# A minibinder against a PARP catalytic domain, change by change

The starting design is a 63-residue minibinder modelled against a PARP catalytic domain-containing protein from Salmoninae. Every structure and every shift in binding described here comes from a computer's assessment of predicted interfaces, not from measurement.

Target sequence: MDNFLDTGEHPEDQRTYVMFHGTSIEAAEMIKKNGFTPSRADISMLGAGVYVTRDIQKACNYPPGVSKSKRRVLKVRVDVGKVKIIDKQDHPMQKTWHTEHGYDTAWVPPGVNMVESNRQENCVYDPTRIKVMEVMKVNKKTM

Starting design: MEEKFRLKDHKEMVEFLKERGYDEKLLEAFKYASSMDNMYYIAKRYGMRLELKDDYIILYIKR

Computed backbone of the complex, before any changes:
Amino acid sequence: MDNFLDTGEHPEDQRTYVMFHGTSIEAAEMIKKNGFTPSRADISMLGAGVYVTRDIQKACNYPPGVSKSKRRVLKVRVDVGKVKIIDKQDHPMQKTWHTEHGYDTAWVPPGVNMVESNRQENCVYDPTRIKVMEVMKVNKKTM
Amino acid sequence: MEEKFRLKDHKEMVEFLKERGYDEKLLEAFKYASSMDNMYYIAKRYGMRLELKDDYIILYIKR
Repeated sequence: MDNFLDTGEHPEDQRTYVMFHGTSIEAAEMIKKNGFTPSRADISMLGAGVYVTRDIQKACNYPPGVSKSKRRVLKVRVDVGKVKIIDKQDHPMQKTWHTEHGYDTAWVPPGVNMVESNRQENCVYDPTRIKVMEVMKVNKKTM
Repeated sequence: MEEKFRLKDHKEMVEFLKERGYDEKLLEAFKYASSMDNMYYIAKRYGMRLELKDDYIILYIKR
């Protein structure tokens, strides 16, 4: 059962939620074929993982510099596992939530002034928790 | 003092940084950043600042 949750709502542990990932046409094809490549652990904001969001408008605005006709939004199903809220920069677990504390997903709530967009963010450590349901085009109806 | 560079997109930015001798760790991080907010965060850690637009990127690098 696919769960749609308002972007400001705390996700419950062990649930599956619909989320979105903005990308280019080329990257979307590679992701469908090969799966997601996690970000780098030592540099990325929430450490290693795949960054996805329940906020479709946020997903539609990525990647920068790519025209909307060449953007795609991957509609994904995410098995979030155990969720940790990270609500500020320099949070004690900001990069260690998985490796030292056993969480499967880190969630940055919207509206807490942690990130430039002030929109929600999820980092899913294990790419196998994410399943692509649909490759969507970006257009005025979806924005 | 910041130098300002206008770049077309994410791929051009990665290529630009490679040509300037930034390490593979940074290049891979930008390649797989997967969100604008992660890009902003990564840049800040390397002493850079980004403006991310629909049709171009502005990259600021401290001298």

The binder's third helix supplies much of the interface. Its Asp37 forms a salt bridge with target Lys58, its Asn38 lies against target Ser44 and Tyr51, and its Tyr41 reaches target Lys95. Just before this helix, binder Ser34 and Ser35 make hydrogen bonds from a loop. The second helix rests against target Thr37, Arg40, Asp42 and Ile43, while binder residues 52 to 54 follow the target loop from Pro64 to Val66.

All changes are in the binder. Each mutant is made from, and compared with, the running best, initially the starting design.

## Tyr41Leu

Tyr41Leu ranks lower than the starting design. Leucine still touches target Met45 and Gln89, but gives up Ser44 and Lys95, including the hydrogen bond to the lysine. The site probably benefits from tyrosine's reach and hydroxyl, although second-helix contacts also loosen.

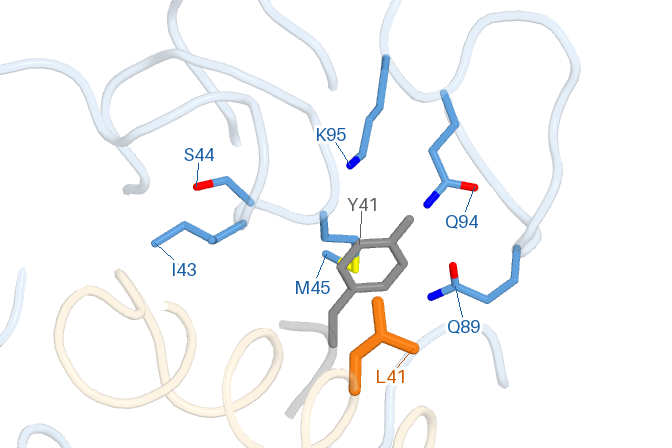
Tyr41Leu near target Met45, Gln89 and Lys95, with the old side chain gray, the new one orange and target residues blue. These views use one predicted model apiece and draw its polar contacts as dashes; a bond that most other predictions lack is treated as absent in the text.

## Ala29Leu and Tyr32Val

With Ala29Leu and Tyr32Val, the modelled interaction gets weaker. Leucine meets target Ile43 as alanine did, while valine loses the tyrosine's contact with target Thr37. The salt bridge from binder Glu28 to target Arg40 also breaks. Either change could be responsible.

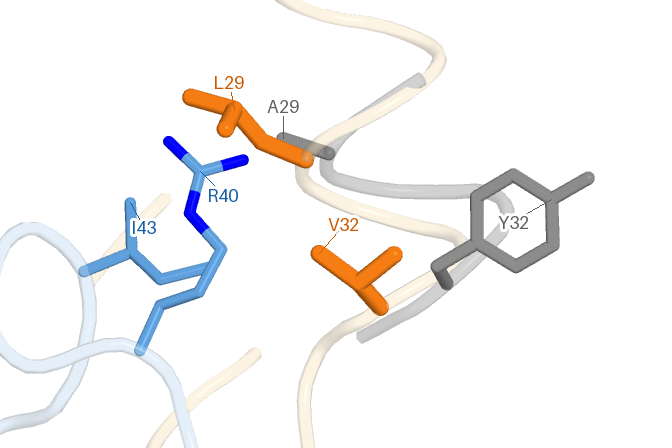
Ala29Leu and Tyr32Val beside target Arg40 and Ile43, with the old binder overlaid on the new pose.

## Asn38Tyr

The predicted effect of Asn38Tyr is strongly negative. Asparagine fits against target Ser44 and Tyr51 and hydrogen bonds to the backbone of Met45. The mutant cannot be placed reliably, so its contacts are unknown, but an aromatic ring is plausibly too large for this space.

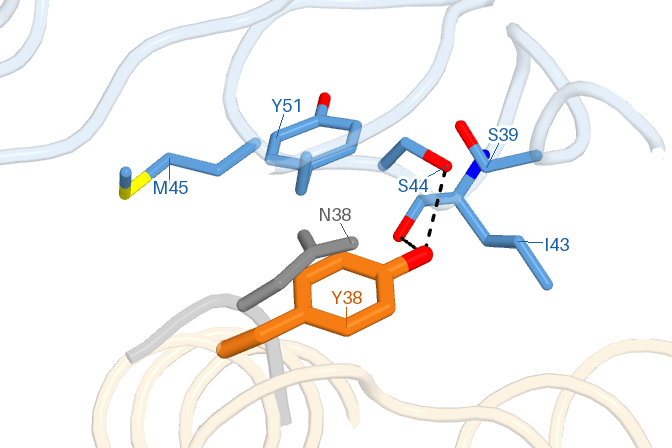
Asn38Tyr with target Ser44, Met45 and Tyr51.

## Asn38Asp

Asn38Asp ranks about level with the starting design and is not kept. Aspartate retains the contact with target Ser44 and the bond to the Met45 backbone, though it no longer rests on Tyr51. Its similar size may explain why it is tolerated here when tyrosine is not.

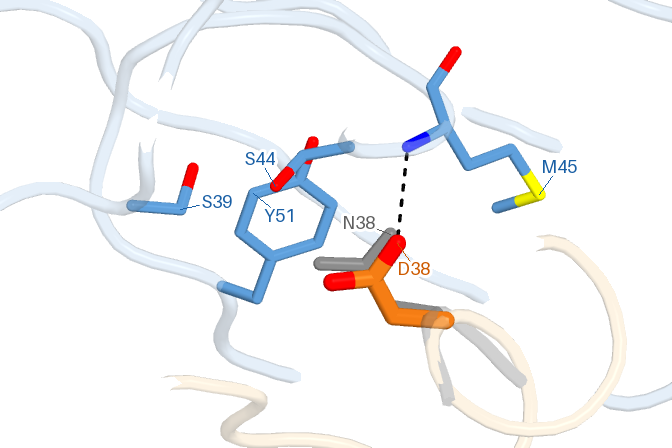
Asn38Asp with target Ser39, Ser44, Met45 and Tyr51.

## Asp37Lys

Asp37Lys is far inferior by the score. Aspartate pairs with target Lys58 and hydrogen bonds to the Ser117 side chain and the backbone of Glu116 and Ser117. No trustworthy placement emerges for the mutant. Lysine cannot accept hydrogen bonds and would bring positive charge toward target Lys58, so it probably dismantles this network.

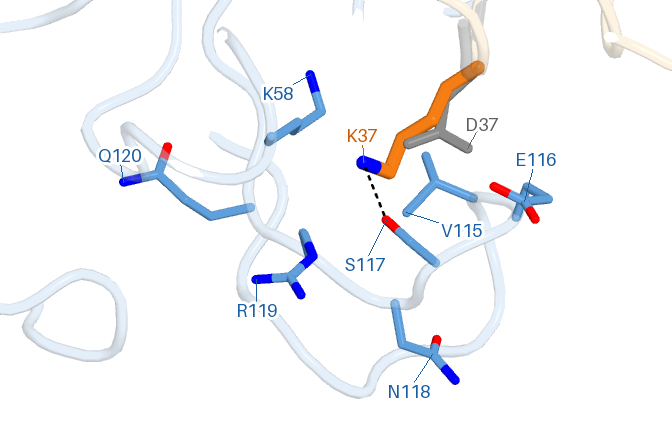
Asp37Lys among target Lys58, Val115, Glu116 and Ser117.

## Leu52Tyr

Leu52Tyr weakens the modelled interaction. Both side chains touch target Pro64, but in the mutant binder Met39 leaves that proline, and binder Lys53 and Asp54 lose their backbone bonds to target Gly65. The larger ring may push the two backbones out of alignment.

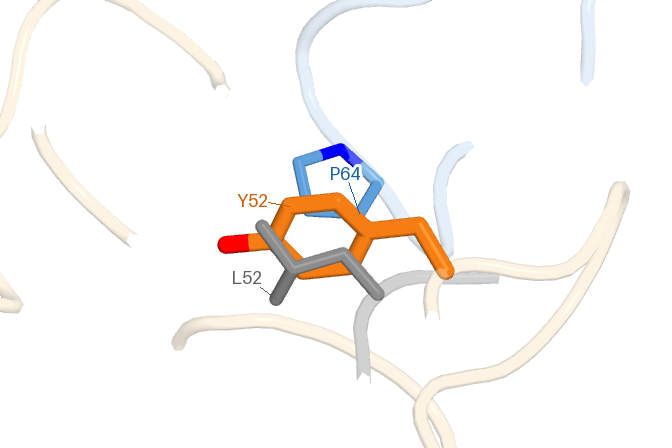
Leu52Tyr beside target Pro64.

## Ser34Gln

Ser34Gln ranks higher and becomes the running best. Like serine, glutamine hydrogen bonds to the backbone of target Tyr51 and uses its own backbone to bond with Tyr62. It also reaches target His21 and adds a bond to the Thr37 backbone. A longer polar side chain seems to fill space that serine leaves unused.

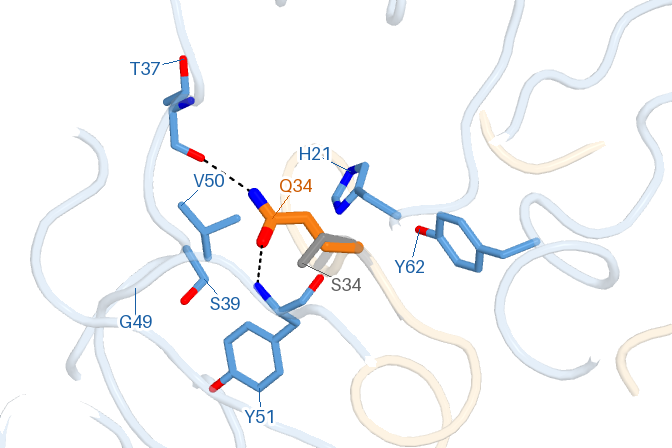
Ser34Gln among target His21, Thr37, Tyr51 and Tyr62.

## Met36Asn and Lys53Thr

Together, Met36Asn and Lys53Thr have a positive predicted effect, and both join Ser34Gln in the running best. Asparagine trades methionine's packing against target Asn61 and Tyr62 for a hydrogen bond to the Asn61 backbone. Threonine keeps the backbone bond with target Gly65. Elsewhere, binder His10 gains a hydrogen bond to target Tyr62 and settles against Tyr62 and Pro64. These new contacts may explain the gain, but neither change can be credited alone.

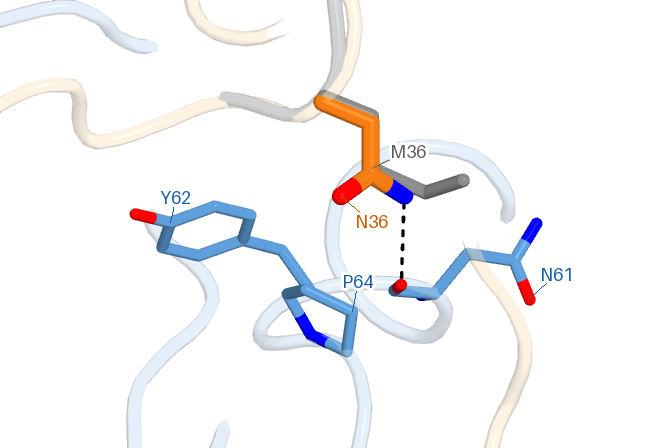
Met36Asn with target Asn61, Tyr62 and Pro64.

## Lys25Ile

Lys25Ile has an essentially neutral predicted effect and is set aside. Lysine touches target Arg40 and forms a salt bridge with Asp42, whereas isoleucine leans on target Ile43. The hydrophobic contact may offset the lost charge pair, or neither may contribute much.

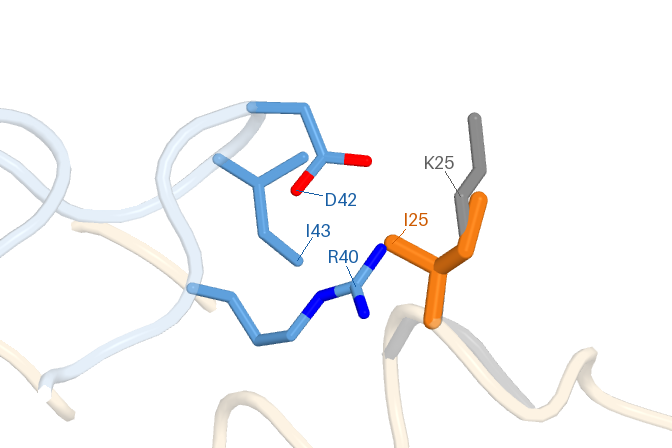
Lys25Ile near target Arg40, Asp42 and Ile43.

## Ser35Phe and Thr53Tyr

The mutant combining Ser35Phe and Thr53Tyr ranks far lower. Phenylalanine contacts target Tyr51, Lys58 and Glu121 but cannot make serine's hydrogen bond to Glu121. Tyrosine preserves the backbone bond with target Gly65, while binder His10 loses target Tyr62. Covering charged groups with a nonpolar ring could be costly, though the two changes are not separated.

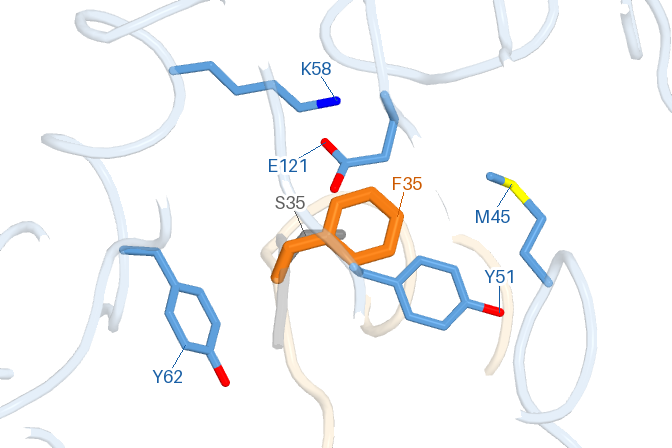
Ser35Phe among target Tyr51, Lys58 and Glu121.

## Arg45Gln

Arg45Gln is about equal by the score, so arginine stays. The change removes a positive charge near target Lys95 and leaves a glutamine that only grazes target Ile43. Relieving repulsion might be expected to help, but this pair of like charges apparently costs little.

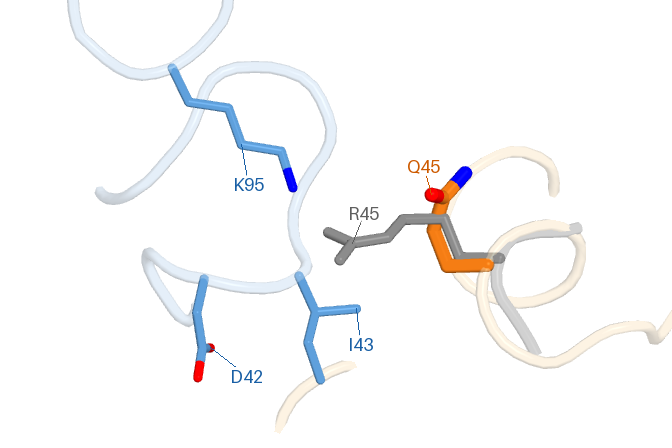
Arg45Gln with target Asp42, Ile43 and Lys95.

## Asn38Asp and Thr53Lys

With Asn38Asp and Thr53Lys, the modelled interaction gets much weaker. The binder sits differently: residue 38 leaves target Ser44, Met45 and Tyr51 to bond with Thr23, and residue 53 loses target Gly65. Asn38Asp was neutral in the starting design, which also had Lys53, so tolerance of a change seems to depend on the surrounding sequence. The contacts do not reveal why the binder moves.

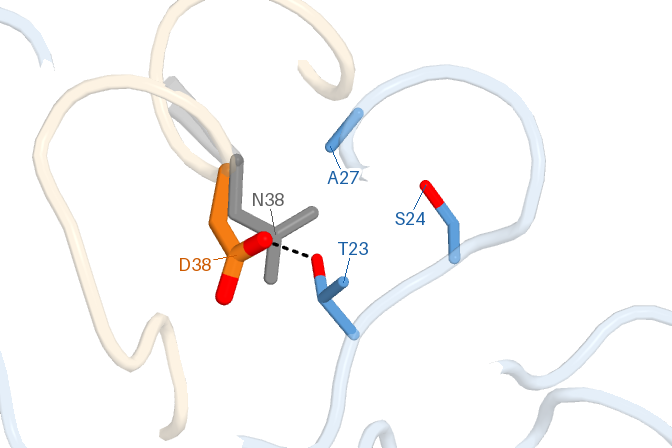
Asn38Asp near target Thr23, Ser24 and Ala27, with the old binder overlaid on the new pose.

## His10Gln and Lys25Ile

His10Gln with Lys25Ile leaves the ranking about the same, and neither is carried forward. Glutamine reproduces histidine's hydrogen bond to target Tyr62 and its contacts with Tyr62 and Pro64, suggesting that either polar residue can serve. Isoleucine again exchanges target Arg40 and Asp42 for Ile43.

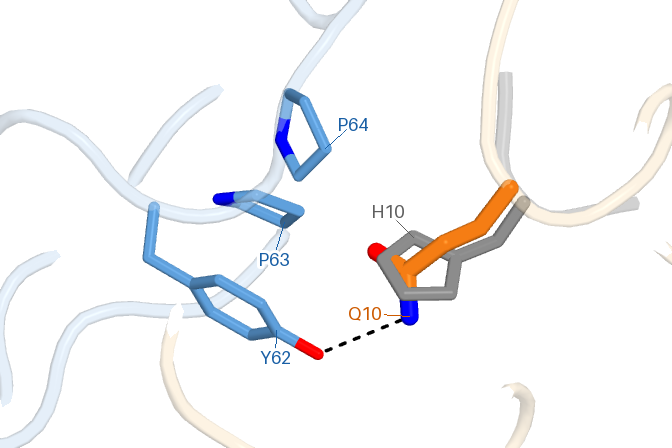
His10Gln beside target Tyr62, Pro63 and Pro64.

## Tyr32Met

The modelled interaction is little altered by Tyr32Met, and the running best stands. Methionine maintains the contact with target Thr37 and adds Ser39. A long, flexible side chain appears able to replace the aromatic ring here.

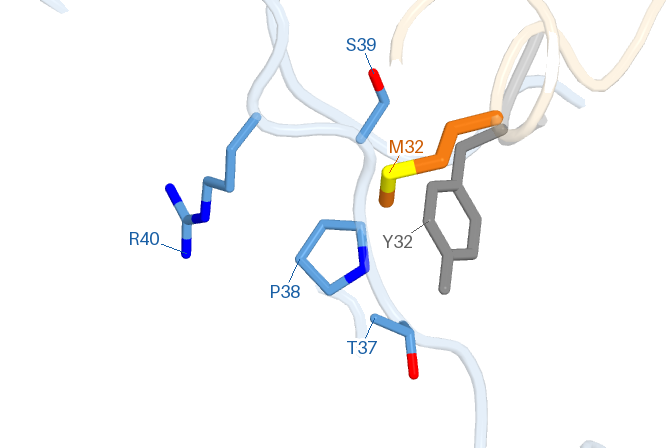
Tyr32Met along target Thr37, Pro38, Ser39 and Arg40.

## Glu28Tyr and Ala29Leu

Glu28Tyr and Ala29Leu have a large negative predicted effect. Tyrosine still lies against target Arg40 but cannot form glutamate's salt bridge. Leucine touches target Arg40 and Ile43, as alanine does, while binder Tyr32 loses target Thr37. Both mutants containing Ala29Leu lose the salt bridge and rank lower, so the missing charge pair, crowding at position 29, or both may matter.

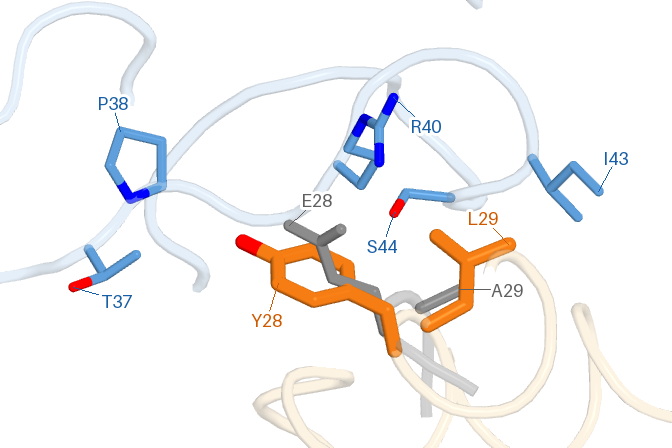
Glu28Tyr and Ala29Leu with target Thr37, Arg40 and Ile43.

## Tyr40Glu and Tyr56Asp

The pair Tyr40Glu and Tyr56Asp is inferior by the score. Binder Tyr40 rests on target Glu116, and glutamate puts a like charge beside it. Binder Asp37 also loses its bond to that residue's backbone. Position 56 only brushes target Gly65 before and after, which makes repulsion at position 40 the likelier, though unproven, cause.

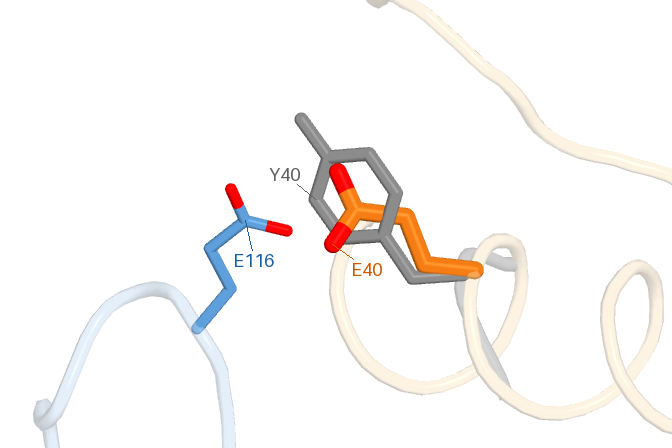
Tyr40Glu beside target Glu116.

## Tyr41Leu and Tyr46Phe

Combining Tyr41Leu with Tyr46Phe makes the modelled interaction weaker. Phenylalanine keeps the contact with target Ile43, but leucine again loses target Ser44 and Lys95, and binder His10 comes away from target Tyr62 and Pro64. Since Tyr41Leu alone lowered the starting design's rank, it probably contributes here too.

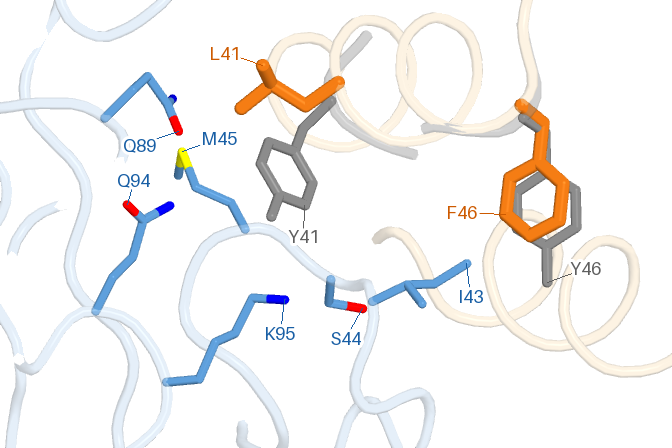
Tyr41Leu and Tyr46Phe with target Ile43, Met45, Gln89 and Lys95.

## Leu52Ile

Leu52Ile ranks lower than the running best. Isoleucine still meets target Pro64, yet binder Thr53 loses its backbone bond with target Gly65, and binder His10 loses target Tyr62. As with tyrosine at this position, a different shape seems to disturb the neighbouring backbone pairing, this time without added bulk.

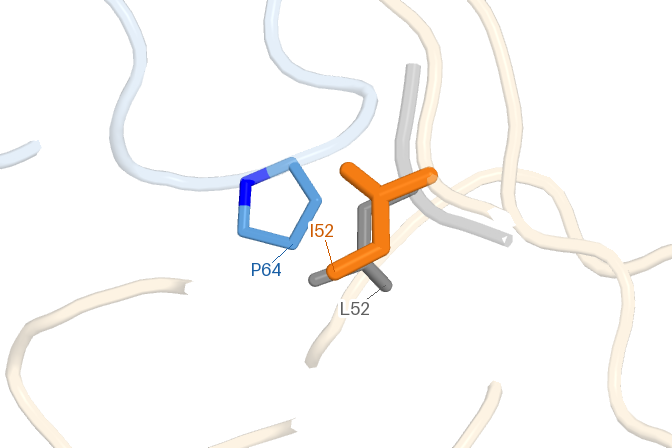
Leu52Ile beside target Pro64.

## Tyr40Asn

Tyr40Asn is roughly equivalent by the score and is not adopted. Asparagine replaces the ring's packing against target Glu116 with a hydrogen bond to it. Either kind of uncharged partner appears acceptable, consistent with charge being the difficulty in the Tyr40Glu mutant.

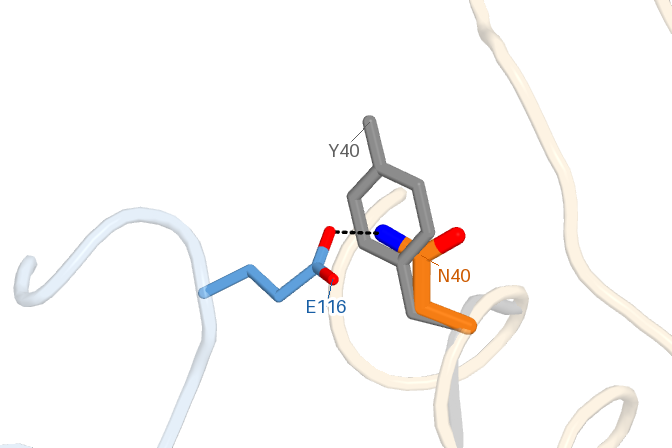
Tyr40Asn beside target Glu116.

## The final design

The overall best carries Ser34Gln, Met36Asn and Lys53Thr. It ranks far higher than the starting design, and its interface is predicted with confidence.

Final sequence: MEEKFRLKDHKEMVEFLKERGYDEKLLEAFKYAQSNDNMYYIAKRYGMRLELTDDYIILYIKR

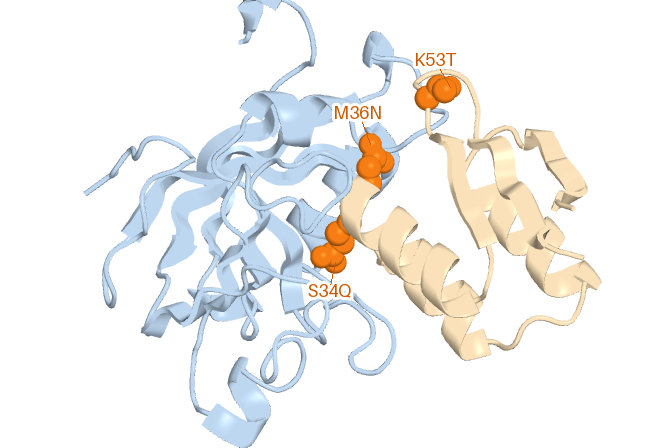
The whole final complex, with the target pale blue, the binder pale orange and the side chains changed by Ser34Gln, Met36Asn and Lys53Thr as orange spheres.

## What this target wants from a binder

The predictions favor a polar centre at binder positions 34 to 38, with many hydrogen bonds directed at the target's backbone. Glutamine suits position 34, reaching target His21, Thr37 and Tyr51. Position 37 favors aspartate facing target Lys58 and Ser117, and position 38 a compact residue, most dependably asparagine. Serine at 35 and asparagine at 36, the latter alongside Thr53, are supported only by paired changes.

Around this centre, the predictions favor binder Tyr41 reaching target Lys95, and binder Leu52 on target Pro64 with the following backbone bonded to target Gly65. An acidic residue at 28 with a small neighbour at 29 appears to suit target Arg40. Binder positions 10, 25, 32, 40 and 45 each accept an alternative with little predicted effect.

The changes to avoid are a positive charge at 37, a large ring at 38, leucine at 41 and a reshaped side chain at 52. With less certainty, the same goes for bulk at 29 or 35 and an acid at 40. Several lower-ranking mutants keep their local packing while losing hydrogen bonds elsewhere, so the predictions favor side chains that both fit their own site and leave that wider network intact.